Biochemist: The target is a hemerythrin-like domain-containing protein from Betaproteobacteria.

Target sequence: MPPNITAQAKALIEHIQMRYHEGHRRTLPDLLALAAAAEEHGVGDGLANALAAIGHALEQHMFKEEMRLFPMMEQGGNTLIGRLIEDLHREHVDHEAAMNELRARLRLLNGTYCTDPALQKLVRGVDDLAHELAQHIRAEDEELFPLFSASHAPASNAAFHP

Starting minibinder: MSPIARELLGIENELQPIIDKLSEPGEELMKKLNKVYEKLKKKKSGKVLEEFIETLKKIAVVPKKIRKLQREISPLKEERAKH

Predicted starting complex, target first:
């Protein structure tokens, strides 16, 4: 029996929204406040702005998924969904790159200011966010999005016969 | 149109305007987030950062409600199409 693509997509979408979208939205405000507090203590510069850039981009990304992509998927997809998925793949690369850069900056600061309580909480919180974001992106890129990408393959065997 | 399909369309017509009315605040909050973020990029300000944080918190509530309603309407559309 062929799988029900729409039912699989609905289950994955619910998991992604409840675990990752809600989780990121819950934790980002606290991390921004911690970044501001660390900077007020003289620990680092530009931490709150770097995290705000990530939070801004991630919120735009999630809103696009929730208002455009997920409803399309739950209705069985369409031929336009592929371009939207490609854009979201590129955004995922940018999100992880920005997160890795912030983590590297925090690791260096933690080596110098390891006793600052706001910095300690920020390092752990950003590491947790980075882990959650990687799982979020993997669920989308490796599980959800492929349900809608493979169905549009052209005639496939003429150019690639051995 | 069958009586079942007409009843389902009636329910859908009651719910869709609610989704539309909730979507407008979500889009307005996204526009506000963009404006506040552009201010934050130009100059570090604790007050602007707090506005950014508060806007994020307000956005968190809206997509959850809209998605719940969208998921409630999707099965109605599928069942109506069968009739």
């Amino acid at each position: 029996m062929p799988p029900n693509i729409t039912a699989q997509a609905k289950a994955l979408i619910e998991h992604i929204q409840m675990r990752y979208h809600e989780g990121h939205r819950r934790t980002l405000p606290d991390l921004l406040a911690l970044a501001a507090a660390a900077e007020e203590h003289g620990v680092g510069d530009g931490l709150a702005n770097a995290l705000a850039a990530i939070g801004h981009a991630l919120e735009q990304h999630m809103f696009k998924e929730e208002m455009r992509l997920f409803p399309m998927m739950e209705q069985g997809g369409n031929t336009l969904i592929g371009r939207l998925i490609e854009d979201l793949h590129r955004e995922h690369v940018d999100h992880e790159a920005a997160m890795n850069e912030l983590r590297a900056r925090l690791r260096l600061l933690n080596g110098t200011y390891c006793t600052d309580p706001a910095l300690q909480k920020l390092v752990r919180g950003v590491d947790d966010l980075a882990h959650e974001l990687a799982q979020h992106i993997r669920a989308e890129d490796e599980e959800l999005f492929p349900l809608f990408s493979a169905s549009h393959a052209p005639a496939s065997n003429a150019a690639f016969h051995p | 149109m069958s009586p079942i399909a007409r009843e389902l369309l009636g329910i859908e017509n009651e719910l869709q305007p609610i989704i539309d009315k909730l979507s407008e605040p979500g889009e307005e909050l996204m526009k506000k987030l963009n404006k506040v973020y552009e201010k934050l990029k130009k100059k570090k300000s604790g007050k602007v950062l707090e506005e950014f944080i508060e806007t994020l918190k307000k956005i968190a509530v809206v997509p959850k409600k809209i998605r719940k309603l969208q998921r409630e309407i999707s099965p109605l559309k599928e069942e109506r199409a069968k009739h």

Structural biologist: Every structure and binding effect here is computed, so each is a plausible estimate rather than a measurement.

Biochemist: Does mutating the binder with L33A+L40M sacrifice binding strength?

Structural biologist: Yes, predicted strength drops, so the starting design remains the baseline. On helix 1, L33 lies against target H56 and E59, whereas alanine only grazes H56. M40 gains packing on target A52, but binder K64 leaves target E22. Shortening residue 33 plausibly costs more than methionine returns.

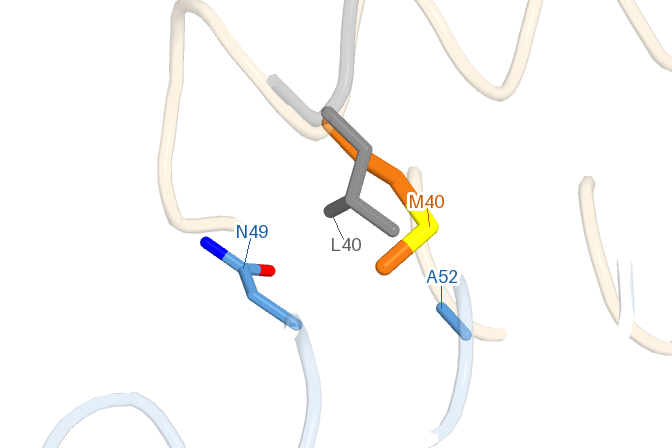
L40M beside target N49 and A52, with the old side chain gray, the new one orange and target residues blue. These views use one predicted model apiece and draw its polar contacts as dashes; the text counts only contacts that most of the models share.

Biochemist: After M30L+K44H, does the binder bind more or less avidly?

Structural biologist: Far less avidly, the prediction suggests. M30 on helix 1 rests on target E59, Q60 and F63, while loop residue K44 forms salt bridges with target E39 and D45. Leucine has less reach and histidine is mostly uncharged. Either could matter, but the variant has no reliable pose to inspect.

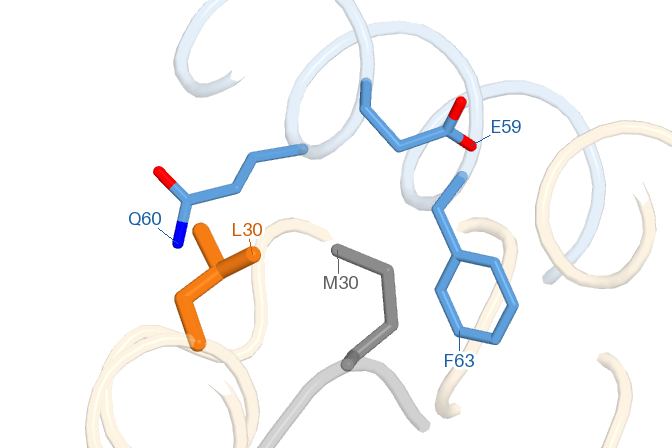
M30L laid onto the earlier pose, with target E59, Q60 and F63.

Biochemist: Estimate whether M30F+L56E+I66V improves, impairs or maintains binding.

Structural biologist: It likely impairs it severely, leaving no trustworthy modelled complex. Flexible M30 becomes a rigid ring. On helix 2, L56 packs against target E59, where glutamate could be repelled, and valine shortens I66, which touches target M67. I cannot separate these effects.

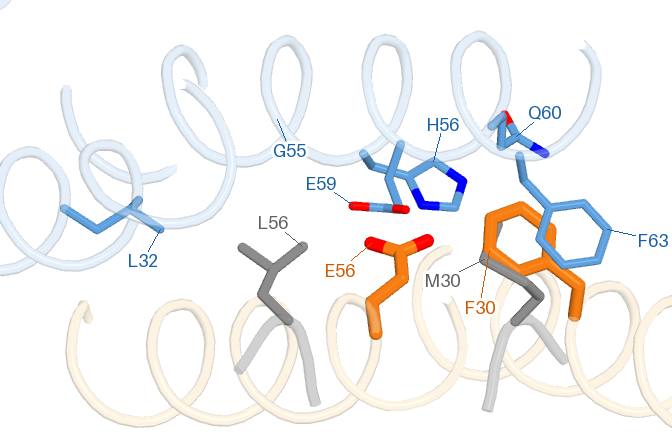
M30F and L56E with target L32, G55, H56, E59, Q60 and F63.

Biochemist: Does L33I+I59L leave binding unchanged?

Structural biologist: No, predicted binding falls sharply and the binder's placement becomes uncertain. Both original residues touch target E59, and L33 also meets target H56. The mutations only move a side-chain branch, so shape may matter here, though the contacts don't explain so large a loss.

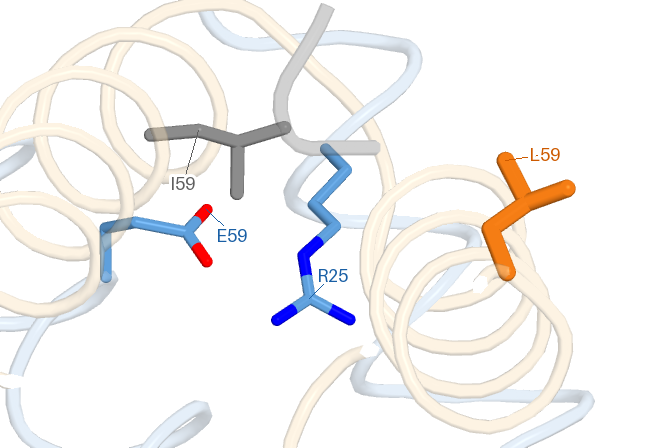
I59L laid onto the earlier pose, with target R25 and E59.

Biochemist: Say what K57R+R71G does to the interaction.

Structural biologist: Nothing notable; the modelled interaction holds, and the baseline stays. On helix 2, R57 keeps lysine's packing on target P29 and adds a salt bridge to target D30. Glycine gives up R71's hydrogen bond to target Q17, and binder I59 and I66 lose their packing. Gains and losses may cancel.

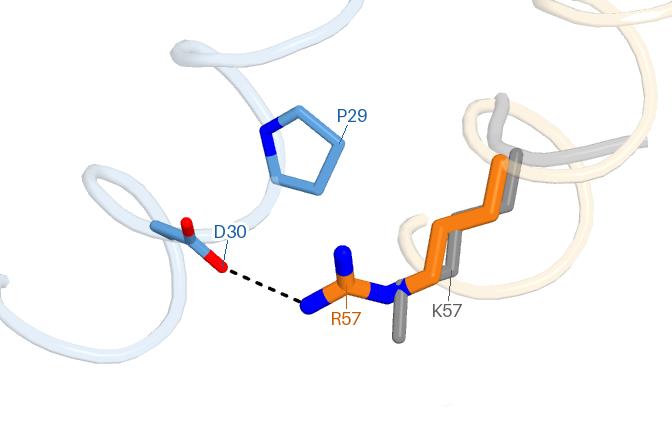
K57R with target P29 and D30.

Biochemist: Does P63A+K64E+Q70R sacrifice strength?

Structural biologist: No, predicted strength improves, making this the new baseline. Alanine loses most of P63's packing on target R25, F63 and E66, but removing proline may steady helix 2. R70 hydrogen-bonds to the backbone of target E66, which glutamine only brushed. E64 puts a like charge near target E22, yet binder R67 now pairs with E22 and packs on target M18, giving up its hydrogen bond to target Q17. No single mutation can take the credit.

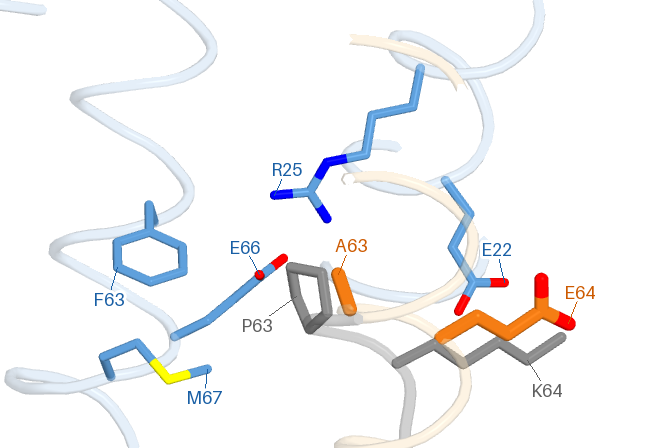
P63A and K64E with target E22, R25, F63, E66 and M67.

Biochemist: With A63V+S74Q, is binding more or less avid?

Structural biologist: Apparently neither in the prediction, so the baseline stands. Valine restores packing on target R25, F63 and E66. Further along helix 2, glutamine loses S74's hydrogen bond to target K10. Refilling position 63 brings no net gain in this pairing.

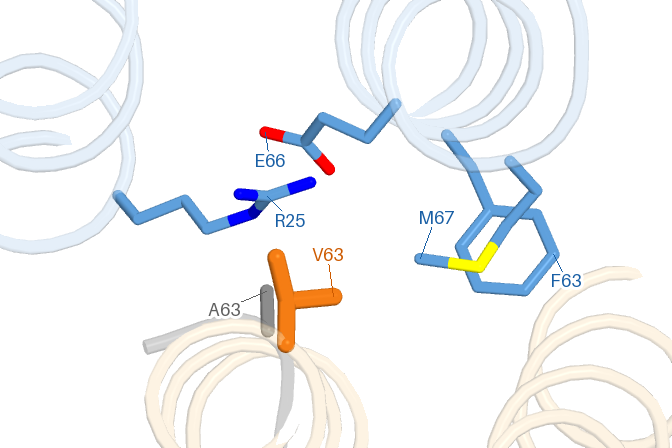
A63V with target R25, F63, E66 and M67.

Biochemist: What is your estimate for L56E+R71I?

Structural biologist: It likely impairs binding greatly, with no dependable pose. Isoleucine cannot make the salt bridge R71 has with target E14 in this baseline. However, the earlier R71G variant holds up, and both L56E variants fare badly. I suspect the acid replacing leucine beside target E59.

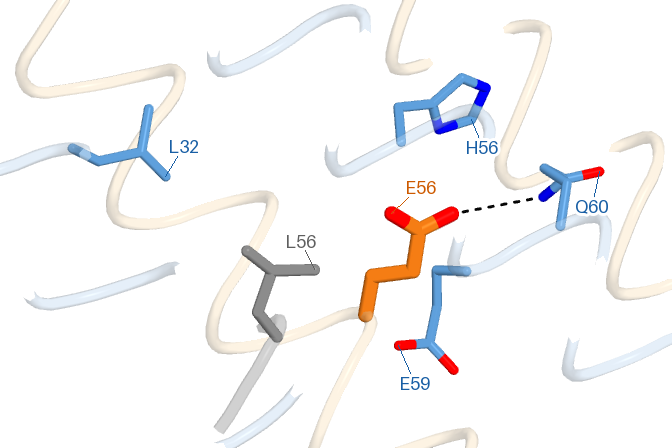
L56E with target L32, H56, E59 and Q60.

Biochemist: Is binding unchanged by P17I+K77E?

Structural biologist: No, computed binding goes up, and both mutations join the baseline. Residue 17 has no stable target contact before or after, though losing proline could regularize helix 1. On helix 2, E77 brings a complementary charge toward target K10 but only skims it, while binder S74 and E78 lose their bonds to that lysine. The contacts don't explain the gain.

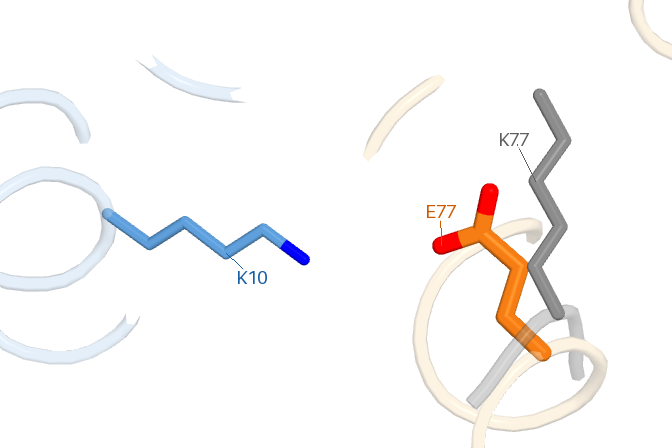
K77E with target K10.

Biochemist: What does G26L+P75I do to the interaction?

Structural biologist: It tightens the predicted interaction and becomes the baseline. G26 on helix 1 hardly reaches target F63, whereas leucine packs on both F63 and M67, a hydrophobic patch that suits it. Residue 75 stays clear of the target, but replacing proline may help helix 2. Either mutation could contribute.

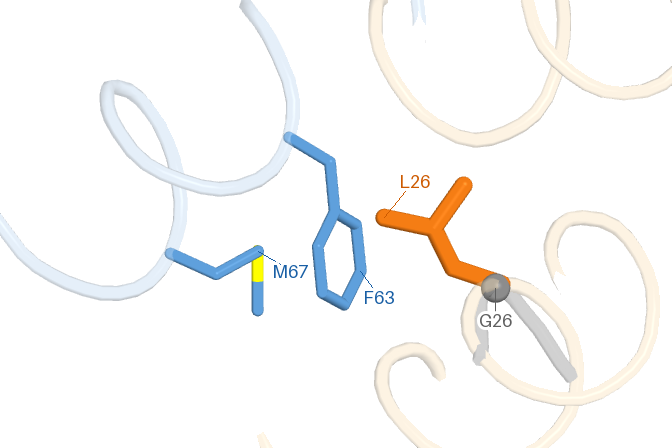
G26L with target F63 and M67.

Biochemist: Does M30F+F52I cost binding strength?

Structural biologist: Yes, a great deal is predicted to go, along with any credible pose. F52 on helix 2 covers target L32, A52 and H56, which the smaller isoleucine may not manage. Phenylalanine may also fit poorly where M30 meets target E59, Q60 and F63. Every M30 replacement so far fares badly, though always alongside other mutations.

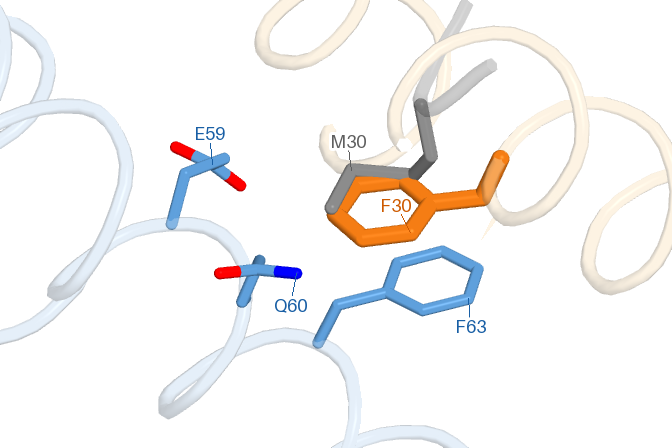
M30F with target E59, Q60 and F63.

Biochemist: Does L49R+R71Y make the binder more or less avid?

Structural biologist: Neither; modelled binding looks the same, and neither mutation is kept. L49 on helix 2 lightly touches target L32, A36 and A48, and arginine settles against A36. Y71 packs on target E14 instead of pairing with its charge. Binder K44 also loses its salt bridge to target E39, so those two ion pairs seem dispensable.

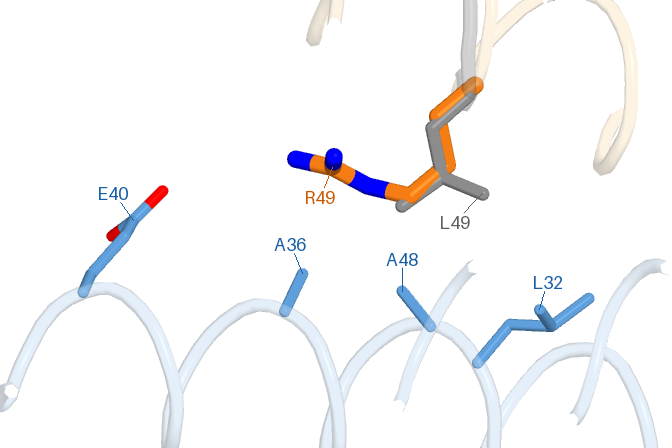
L49R with target L32, A36, E40 and A48.

Biochemist: Would S23E+L33M+I53T improve, impair or maintain binding?

Structural biologist: It likely maintains it, leaving the baseline in place. On helix 1, E23 packs on target M67, which serine scarcely reaches, and M33 preserves leucine's contacts with target H56 and E59. On helix 2, T53 keeps target P29 but loses L32. Set against the alanine and isoleucine variants, this suggests position 33 prefers a long side chain without a branch next to the backbone.

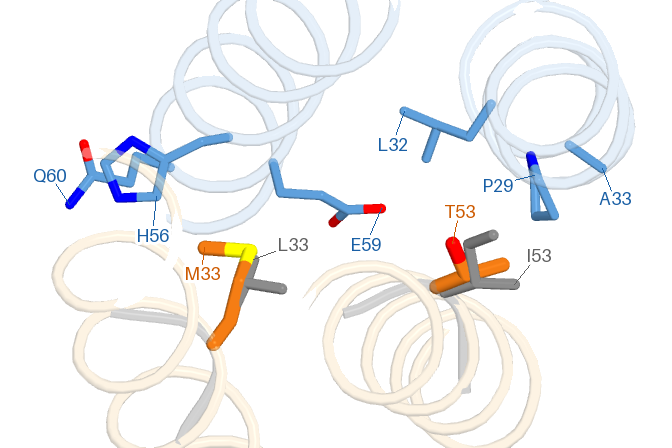
L33M and I53T with target P29, L32, A33, H56, E59 and Q60.

Biochemist: Does L40Y+R71L leave binding as it is?

Structural biologist: Yes, it is essentially unchanged in the prediction, as is the baseline. Tyrosine turns L40's glancing contact with target N49 and A52 into real packing. L71 rests on target E14 without the salt bridge, and binder K44 gains target N49 while losing E39. Position 40 evidently has room for bulk, without a net reward here.

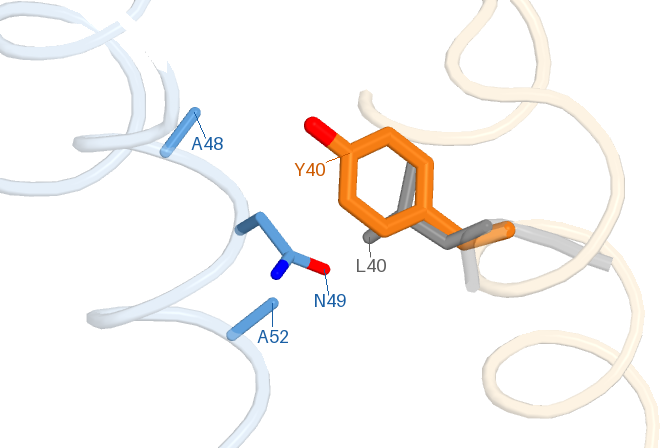
L40Y with target A48, N49 and A52.

Biochemist: How does E27D+K44V+K57R affect the interaction?

Structural biologist: It is predicted to loosen it drastically, with no convincing pose. Aspartate shortens E27, which lies against target F63 from helix 1, and valine cannot replace K44's salt bridges to target E39 and D45. K57R, beside target P29, is tolerated in an earlier variant, so suspicion falls on the other two. Both variants lacking K44 fare badly, hinting that its charge matters.

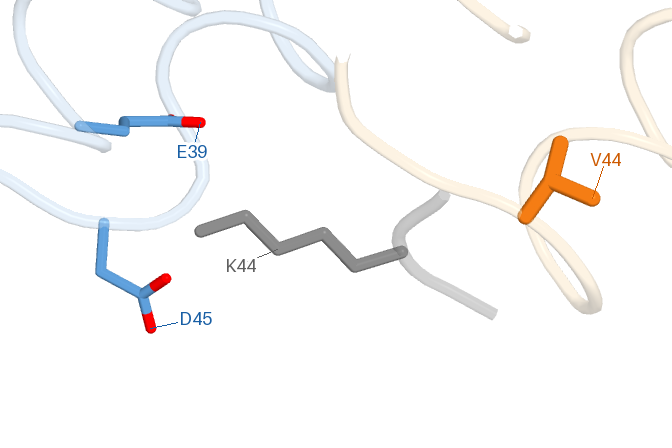
K44V laid onto the earlier pose, with target E39 and D45.

Biochemist: Is strength sacrificed with L26S+L40P?

Structural biologist: Yes, predicted strength plunges, and the binder cannot be placed reliably. Small, polar serine is a poor substitute for L26 against target F63 and M67. Still, earlier designs dock with glycine there, so I suspect the proline more. L40 only brushes target N49 and A52, but proline could distort helix 1.

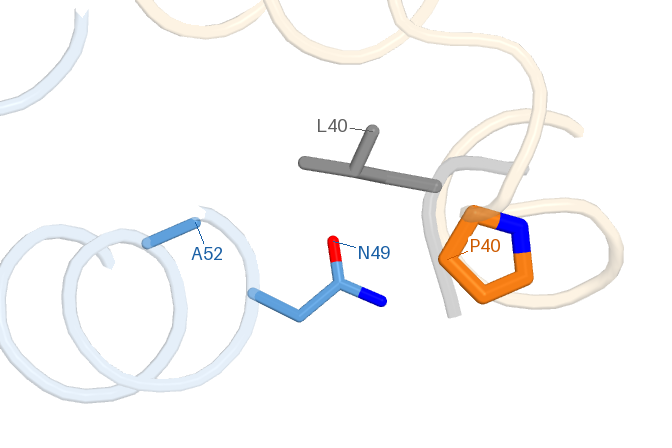
L40P laid onto the earlier pose, with target N49 and A52.

Biochemist: After N34S+I66M, is binding more or less avid?

Structural biologist: Neither, going by the prediction, so the baseline holds. On helix 1, serine retains N34's hydrogen bonds to target H56 and Q60, so either small polar residue seems to serve. M66 packs on target M67 more fully than isoleucine does, while binder R70 loses its bond to the backbone of target E66.

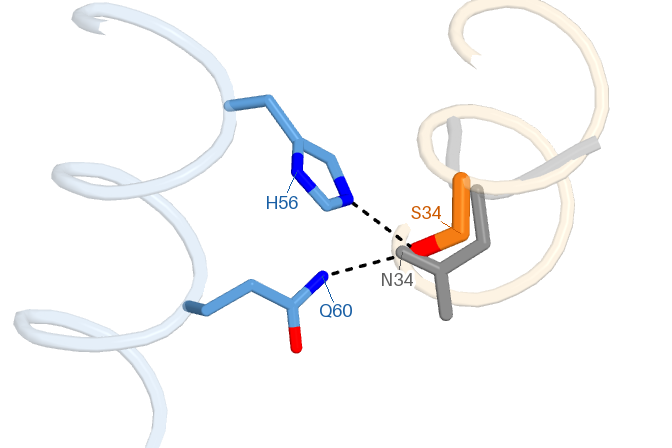
N34S with target H56 and Q60.

Biochemist: Which design comes out best overall?

Structural biologist: The one carrying P17I+G26L+P63A+K64E+Q70R+P75I+K77E. It is predicted to bind far better than the start, with a confidently modelled interface in which E77 does pair with target K10.

Final sequence: MSPIARELLGIENELQIIIDKLSEPLEELMKKLNKVYEKLKKKKSGKVLEEFIETLKKIAVVAEKIRKLRREISILEEERAKH

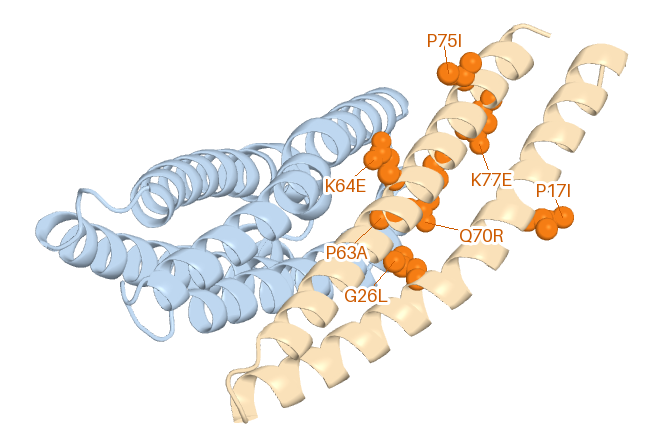
The final complex, with the target pale blue, the binder pale orange and side chains that differ from the start as orange spheres.

Biochemist: What does this target want from a binder?

Structural biologist: The predictions favor close nonpolar packing along both helices. That means leucine at binder position 26 against target F63 and M67, M30 against target E59, Q60 and F63, and leucine or methionine at 33 against target H56 and E59. Binder Y37 and F52 supply rings around target A52 and H56, and L56 rests on target E59.

Around that core, they favor a small hydrogen-bonding residue at 34 for target H56 and Q60, K44 facing target E39 and D45, and R67 near target E14 and E22. Binder positions 49 and 71 look permissive, and 40 accepts bulk.

They argue against an acid at 56, alanine or isoleucine at 33, and replacing M30, K44 or F52. Avoid helical prolines too, since every improving variant removes one. All these mutations come in combination, so each preference remains an inference.